Interviewer: The target is a bacterial HicB family antitoxin from a type II toxin-antitoxin system: MLAVYQITLEIQQLPEGPYLGTSPELPGLIVQAGTAEEVVALAPGIAKDLIEVMRETGQSLPVGLEPLEHPFRVTVIVPA

The starting binder is a nanobody: QVQLVESGGGLVQAGGSLRLSCAASGFTSSILAMAWFRRAPGKEREFVAAIIPSVDITYYADSVKGRFTISRDHAKNTVSLQMNSLRPEDTAVYYCAAVSGSYLPGFSPRAFDYWGQGTRVTVSA

Computed backbone of the complex, before any changes:
Amino acid sequence: MLAVYQITLEIQQLPEGPYLGTSPELPGLIVQAGTAEEVVALAPGIAKDLIEVMRETGQSLPVGLEPLEHPFRVTVIVPA
Amino acid sequence: QVQLVESGGGLVQAGGSLRLSCAASGFTSSILAMAWFRRAPGKEREFVAAIIPSVDITYYADSVKGRFTISRDHAKNTVSLQMNSLRPEDTAVYYCAAVSGSYLPGFSPRAFDYWGQGTRVTVSA
């Protein structure tokens, strides 16, 4: 049975134009892409890989990493 | 081509301070992250600190929080590690590492593409 986690993804646009995503719950998750939508799309897979490596190497998961709860909120990006 | 060159290592008594520097050259694309790792005798490389140069966001291993500070020189691709309140267990070879590209999935050595040759730090009791 696979746990489902929720993380906060903080996204900012860099001066050069690309978007950078980081997460306070997963400090080693760093994602950069041409649009904020791409950062959002890439982050879950990278986060999953990071969590799997932590488990495989016997590391404790970060304290702030929480199972997905209901109801939960999602902020969506609406193109102009 | 791509080079990372560490400096500033040496011998220091417990409670003392050292400042390490890492100069980066030869990069043709933006550096996504730079980090310090260390390897104590008989041990694997472990993460110490990292910085995202574009936004100056920093990360620290729990063992060094409050004692070490990573920073960058905005005028150059140089990253520094200020190490205060040094302890004998901080004795190690310290390596500068860097990654360019689109993502970093954690602070493991395998996630970093470029490495310096290391600088030795010895902390005597």
């Amino acid at each position: 049975m696979l746990a489902v986690y929720q993380i906060t993804l903080e996204i900012q646009q860099l001066p050069e134009g690309p978007y950078l995503g980081t997460s306070p719950e997963l400090p080693g998750l760093i994602v950069q892409a041409g649009t904020a939508e791409e950062v959002v799309a890439l982050a879950p897979g990278i986060a999953k890989d990071l969590i799997e490596v932590m488990r495989e190497t016997g590391q404790s998961l970060p304290v702030g990493l929480e199972p997905l709860e209901h109801p939960f909120r999602v902020t969506v990006i609406v193109p102009a | 081509q791509v080079q990372l060159v560490e400096s500033g290592g040496g011998l220091v008594q417990a409670g003392g301070s050292l400042r390490l520097s890492c100069a980066a050259s030869g990069f043709t694309s933006s550096i996504l992250a730079m980090a310090w790792f260390r390897r104590a005798p008989g041990k694997e490389r472990e993460f110490v600190a990292a910085i995202i140069p574009s936004v100056d966001i920093t990360y620290y291993a729990d063992s060094v929080k409050g004692r070490f500070t990573i920073s960058r020189d905005h005028a150059k691709n140089t990253v520094s590690l200020q190490m205060n309140s040094l302890r004998p267990e901080d004795t190690a070879v310290y390596y500068c590492a860097a990654v360019s590209g689109s993502y970093l999935p954690g602070f493991s050595p395998r996630a970093f593409d470029y490495w310096g040759q290391g600088t030795r730090v010895t902390v005597s009791a």

Where do they meet?

Designer: Target strands bearing Leu14, Leu20 and Ile30 to Gln32 lie beside a loop at Pro27 and Gly28 and a helix bearing Ile46 to Thr57. The binder's CDR1 and CDR2 loops rest on the strands, while CDR3 makes backbone hydrogen bonds to target Gly28, Ile30 and Gln32. Numbering is sequential along each chain, not by an antibody scheme. All structures and binding outcomes here are computed, not measured.

Interviewer: Take the start as the reference. What does Ala33Val + Ser102Asn do? Binder Ala33 has no lasting contact, and Ser102 bonds to the backbone of target Gln32.

Designer: Predicted binding is improved, and this becomes the reference. Val33 reaches target Ile30, while Asn102 keeps the backbone bond. Extra hydrophobic contact may help, but neither swap is isolated.

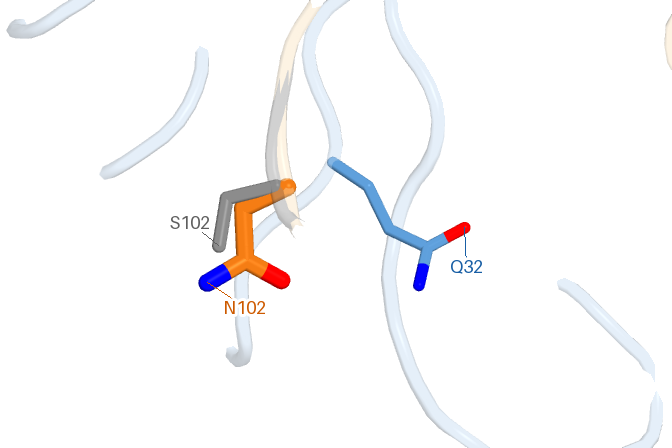
Ser102Asn beside target Gln32, with the old side chain gray, the new one orange and the target blue. Each close-up shows one of several predicted models, with close polar atoms joined by dashes; the description keeps to bonds found in a majority of the models.

Interviewer: What about Ser54Ala + Val55Thr in CDR2, where the old residues rest on target Leu14 and Leu20, respectively?

Designer: The pair is predicted to be neutral, so the reference stays. Ala54 still meets target Leu14, suggesting the serine hydroxyl is dispensable. Thr55 only grazes target Gln12, Leu14 and Leu20.

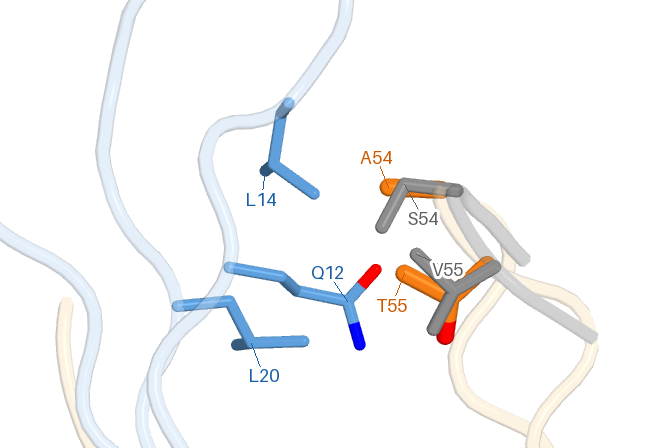
Ser54Ala + Val55Thr with target Gln12, Leu14 and Leu20.

Interviewer: And Val33Pro + Ile57Val? Val33 lies against target Ile30, and Ile57 brushes target Gln12.

Designer: Computed binding goes down sharply, and no reliable pose emerges. Proline removes a backbone hydrogen-bond donor and may distort CDR1, though the other swap could contribute.

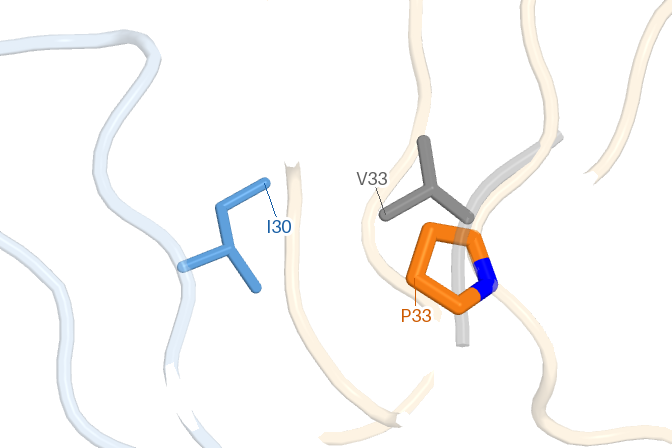
Val33Pro laid onto the reference pose, with target Ile30.

Interviewer: How does Ser29Asp + Val55Thr + Asp56Gly fare? Of these, only Val55 has a steady partner, target Leu20.

Designer: Predicted binding is unchanged, and the variant is set aside. Thr55 again skims the strands. Asp29 and Gly56 make no stable contact, which may be why the charge changes matter little.

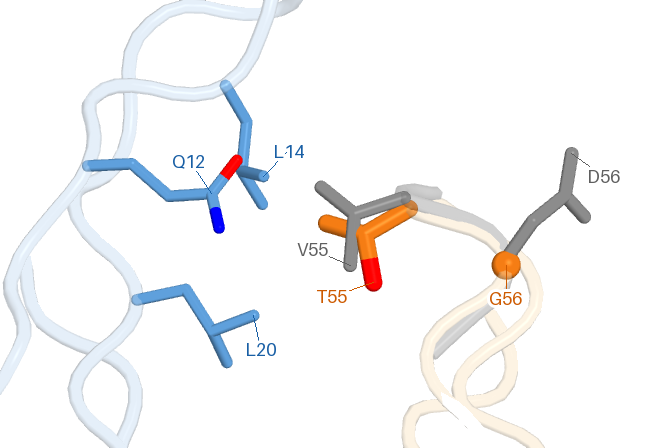
Val55Thr + Asp56Gly with target Gln12, Leu14 and Leu20.

Interviewer: Consider Ser54Gly + Tyr103Ile + Gly106Arg. Ser54 touches target Leu14, Tyr103 spans target Val31 and Ile46, and Gly106 bonds to the backbone of target Gly28.

Designer: This is expected to be a weaker binder. Its placement is uncertain, so contacts cannot say why. Losing the aromatic ring or crowding the glycine's position are both plausible causes.

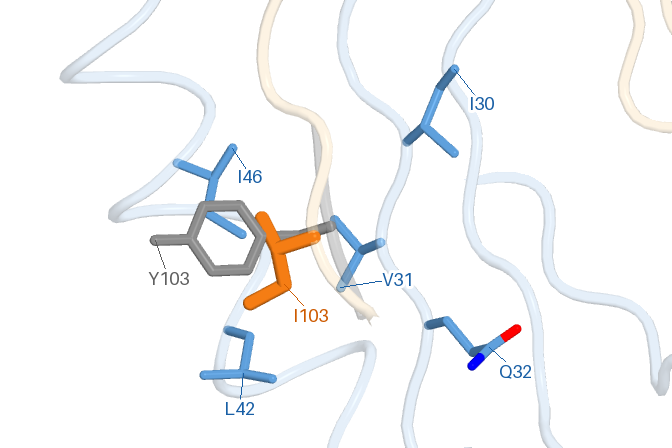
Tyr103Ile with target Ile30, Val31, Gln32, Leu42 and Ile46.

Interviewer: What does Val55Thr do alone, at the contact with target Leu20?

Designer: Computed binding holds steady, and the reference keeps valine. Here Thr55 does rest on target Leu20, probably because threonine shares valine's branched shape.

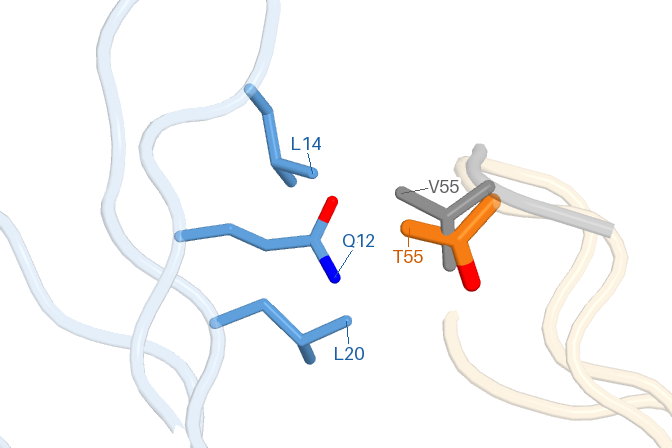
Val55Thr with target Gln12, Leu14 and Leu20.

Interviewer: And Leu32Trp + Leu104Tyr + Pro105Tyr? Leu32 covers target Ile30 and Gln32, Leu104 touches and backbone-bonds to target Ile30, and Pro105 grazes target Gly28, Ile46 and Leu50.

Designer: Predicted binding is reduced, with no dependable pose. Three large aromatic rings may be too much bulk around the paired strands.

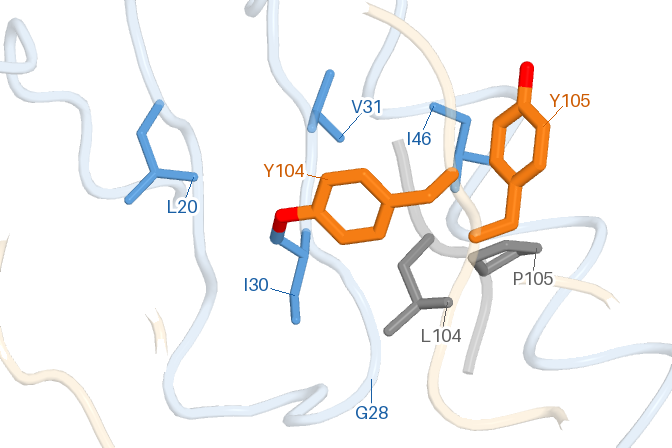
Leu104Tyr + Pro105Tyr with target Leu20, Gly28, Ile30, Val31 and Ile46.

Interviewer: What about Ser54Ala + Asp56Gly + Ser108Phe? Ser54 meets target Leu14, while the other two lack steady partners.

Designer: Computed binding goes up, and all three enter the reference. Ala54 keeps its contact and Gly56 still has none. Phe108 settles onto target Leu50, Val53 and Met54, and binder Arg110 gains a salt bridge to target Glu56. The ring covering a hydrophobic helix face is the likeliest explanation, since the other two swaps appear in neutral variants, but it is not tested alone.

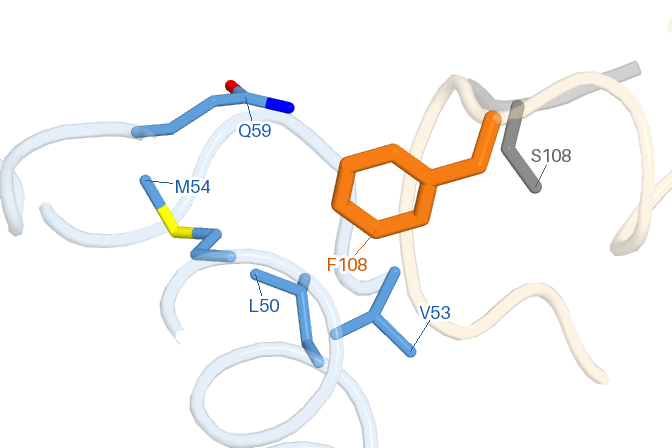
Ser108Phe with target Leu50, Val53, Met54 and Gln59.

Interviewer: Take Pro105Leu + Gly106Leu + Phe108Thr. Pro105 lightly touches the target helix and Gly28, Gly106 bonds to that glycine, and Phe108 covers the helix.

Designer: The combination is predicted to be strongly deleterious. Leu105 meets target Asp49 and Leu50, and Leu106 takes over the ring's patch, while Thr108 has no steady contact. The backbone bond to target Gly28 disappears, along with the salt bridge and binder Ala54's contact with target Leu14. Covering the same patch apparently cannot make up for those losses.

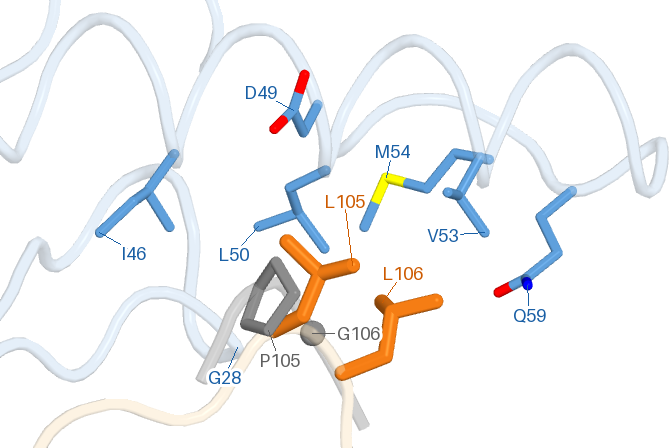
Pro105Leu + Gly106Leu with target Gly28, Asp49, Leu50, Val53 and Met54.

Interviewer: And Val33Ser + Val55Leu, where the valines lie on target Ile30 and Leu20, respectively?

Designer: A much weaker binder is expected, and its pose is unresolved. Serine may give up hydrophobic contact, or leucine may fit poorly where the smaller valine and threonine sit.

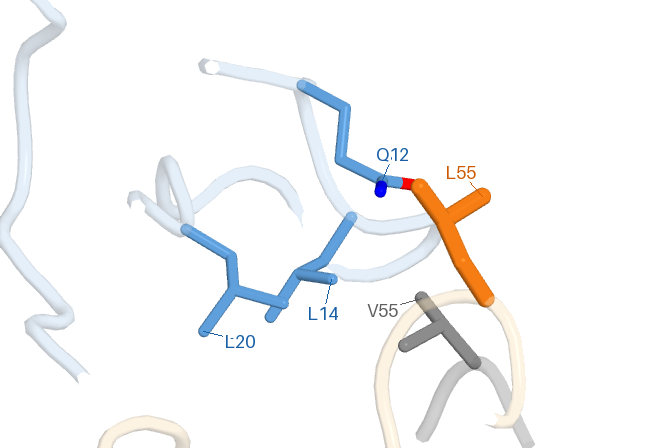
Val55Leu laid onto the reference pose, with target Gln12, Leu14 and Leu20.

Interviewer: What happens with Ile57Leu + Gly106Tyr? Ile57 just reaches target Gln12, and Gly106 pairs with target Gly28.

Designer: Predicted binding is greatly reduced, without a trustworthy pose. Arginine, leucine and tyrosine at 106 all appear in losing variants, so the loop may need glycine's small size or flexibility. Each comes with other swaps, however.

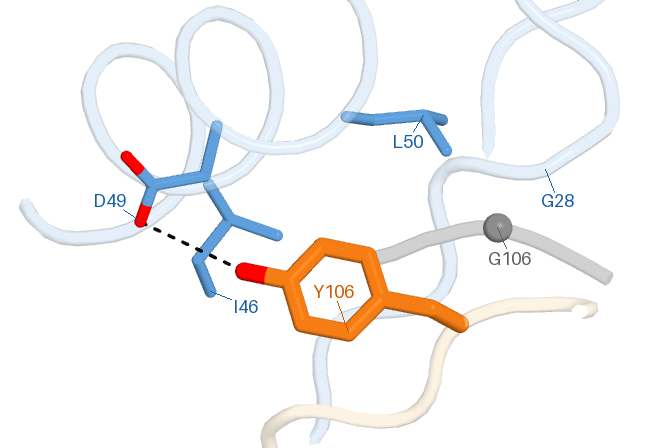
Gly106Tyr with target Gly28, Ile46, Asp49 and Leu50.

Interviewer: How about Val33Thr + Leu104Met + Arg110Lys? Val33 and Leu104 both engage target Ile30, and Arg110 pairs with target Glu56.

Designer: Computed binding goes down steeply, and the binder cannot be placed reliably. The swaps look mild, but disturbing two partners of target Ile30 at once may be costly.

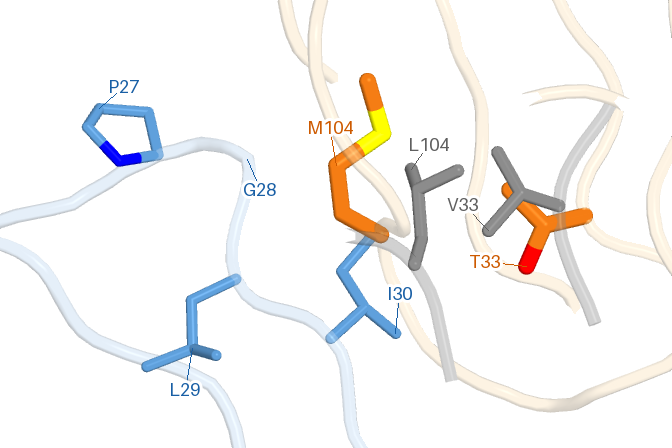
Val33Thr + Leu104Met laid onto the reference pose, with target Pro27, Gly28, Leu29 and Ile30.

Interviewer: And Leu104His + Pro105His? Leu104 holds target Ile30, while Pro105 skims target Gly28, Ile46, Asp49 and Leu50.

Designer: This is predicted to be neutral, so the reference stands. His104 preserves both the backbone bond and the packing. His105 lies against target Ile46, Asp49 and Leu50, and binder Phe108 adds target Gln59. The cost of burying polar rings may offset the added contact.

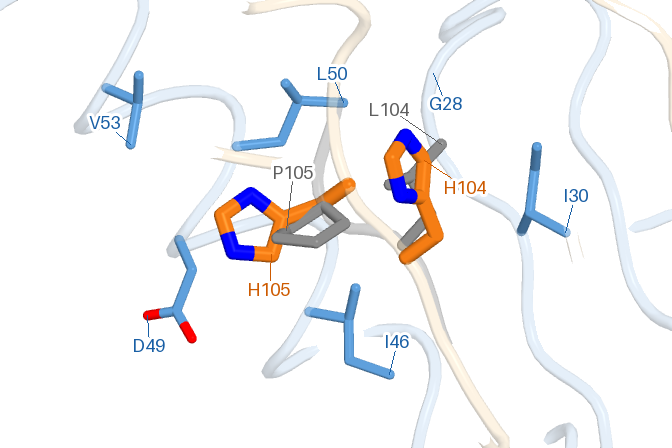
Leu104His + Pro105His with target Ile30, Ile46, Asp49 and Leu50.

Interviewer: What does Pro105Ile do, starting from those same light proline contacts?

Designer: It is predicted to be beneficial and joins the reference. Ile105 sits against target Asp49 and Leu50. Nearby, binder Asn102 gains packing and another hydrogen bond with target Gln32, and binder Tyr103 settles on target Val31. Isoleucine probably fills space by the helix, and removing proline's constraint may help the loop seat.

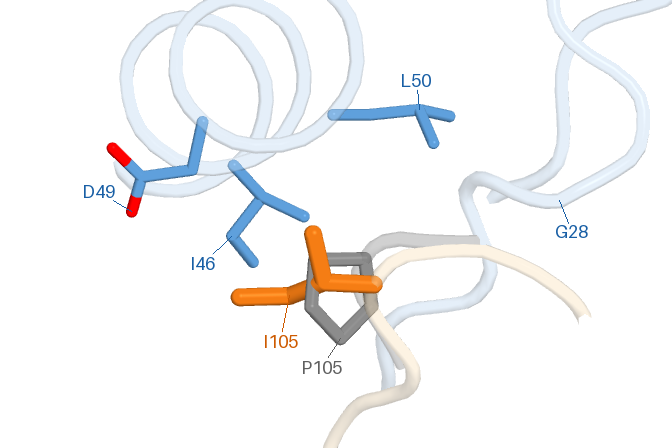
Pro105Ile with target Gly28, Ile46, Asp49 and Leu50.

Interviewer: And Leu32Pro in CDR1, where leucine covers target Ile30 and Gln32?

Designer: Predicted binding is reduced. Pro32 only brushes target Gln32, and binder Asn102 loses its extra hydrogen bond there. Leucine's reach seems to cover the strand and support that neighbouring bond.

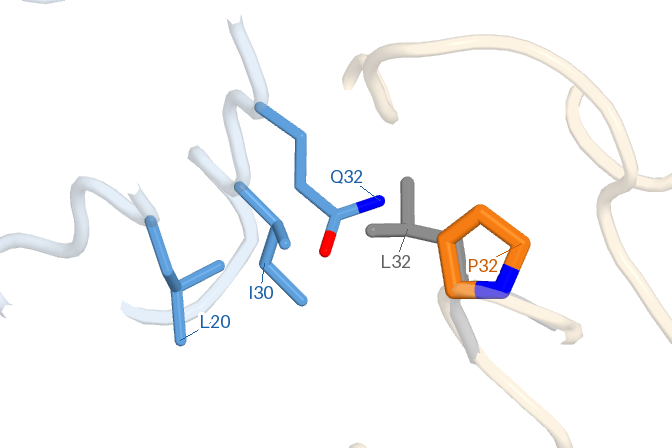
Leu32Pro with target Leu20, Ile30 and Gln32.

Interviewer: Consider Asn102Ser + Tyr103Ile + Ile105Pro. On the target, Asn102 holds Gln32, Tyr103 meets Val31 and Ile46, and Ile105 meets Asp49 and Leu50.

Designer: That is expected to be a weaker binder. Ser102 keeps only the backbone bond, Ile103 keeps only target Ile46, and Pro105 returns to glancing contact. Binder Phe108 also leaves target Gln59. These losses probably add up, though their shares are unknown.

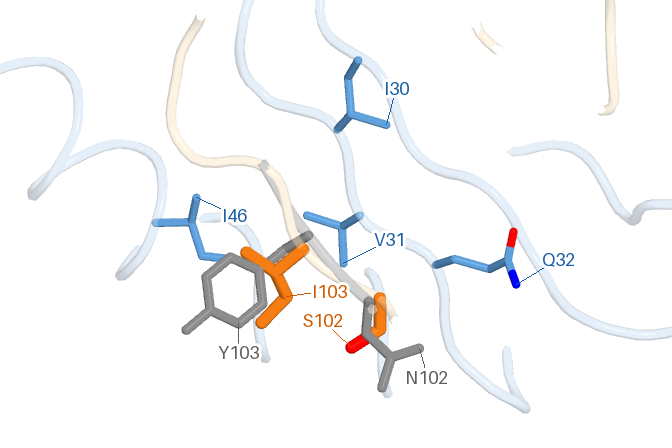
Asn102Ser + Tyr103Ile with target Ile30, Val31, Gln32 and Ile46.

Interviewer: What about Arg110Lys alone, at the salt bridge to target Glu56?

Designer: Predicted binding is unchanged, and arginine stays. Lys110 makes no lasting contact, so the bridge appears to contribute little, perhaps because water competes for it. This also suggests that lysine alone does not explain the steep drop with Val33Thr + Leu104Met + Arg110Lys.

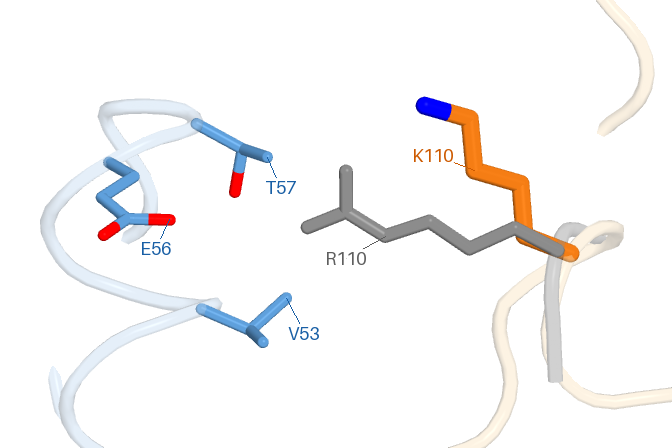
Arg110Lys with target Val53, Glu56 and Thr57.

Interviewer: Which design is best overall?

Designer: The one carrying Ala33Val + Ser54Ala + Asp56Gly + Ser102Asn + Pro105Ile + Ser108Phe. Its predicted binding is greatly improved over the start, and its interface is modelled with confidence: QVQLVESGGGLVQAGGSLRLSCAASGFTSSILVMAWFRRAPGKEREFVAAIIPAVGITYYADSVKGRFTISRDHAKNTVSLQMNSLRPEDTAVYYCAAVSGNYLIGFFPRAFDYWGQGTRVTVSA

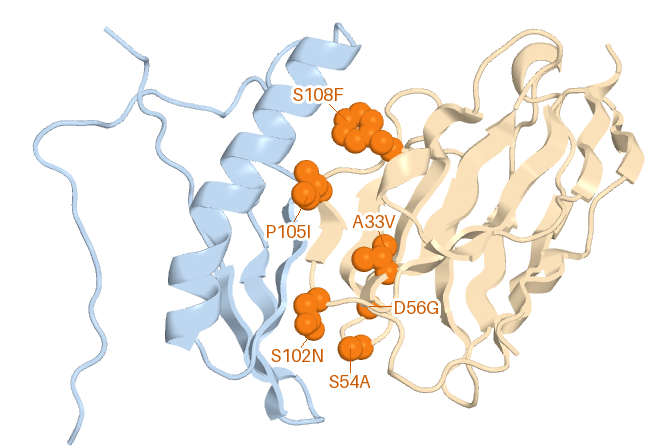
The final complex, with the target pale blue, the binder pale orange and side chains that differ from the start as orange spheres.

Interviewer: So what does this target want from a binder?

Designer: The predictions favor a CDR3 whose backbone at 102, 104 and 106 pairs with target Gln32, Ile30 and Gly28, with asparagine at 102 adding a bond and glycine kept at 106. They favor hydrophobic and aromatic side chains around target Ile30, supplied by binder Leu32, Val33, Ile52, Tyr59, Leu104 and Phe107. Toward the target helix, they favor binder Tyr103, a branched aliphatic residue at 105 and an aromatic ring at 108.

Binder position 54 accepts serine or alanine, 55 accepts valine or threonine, and the salt bridge at 110 looks optional. The predictions argue against proline at 32 and, on evidence from combined swaps only, against proline or polar residues at 33, bulk at 106, and several large aromatics added together along the paired strands.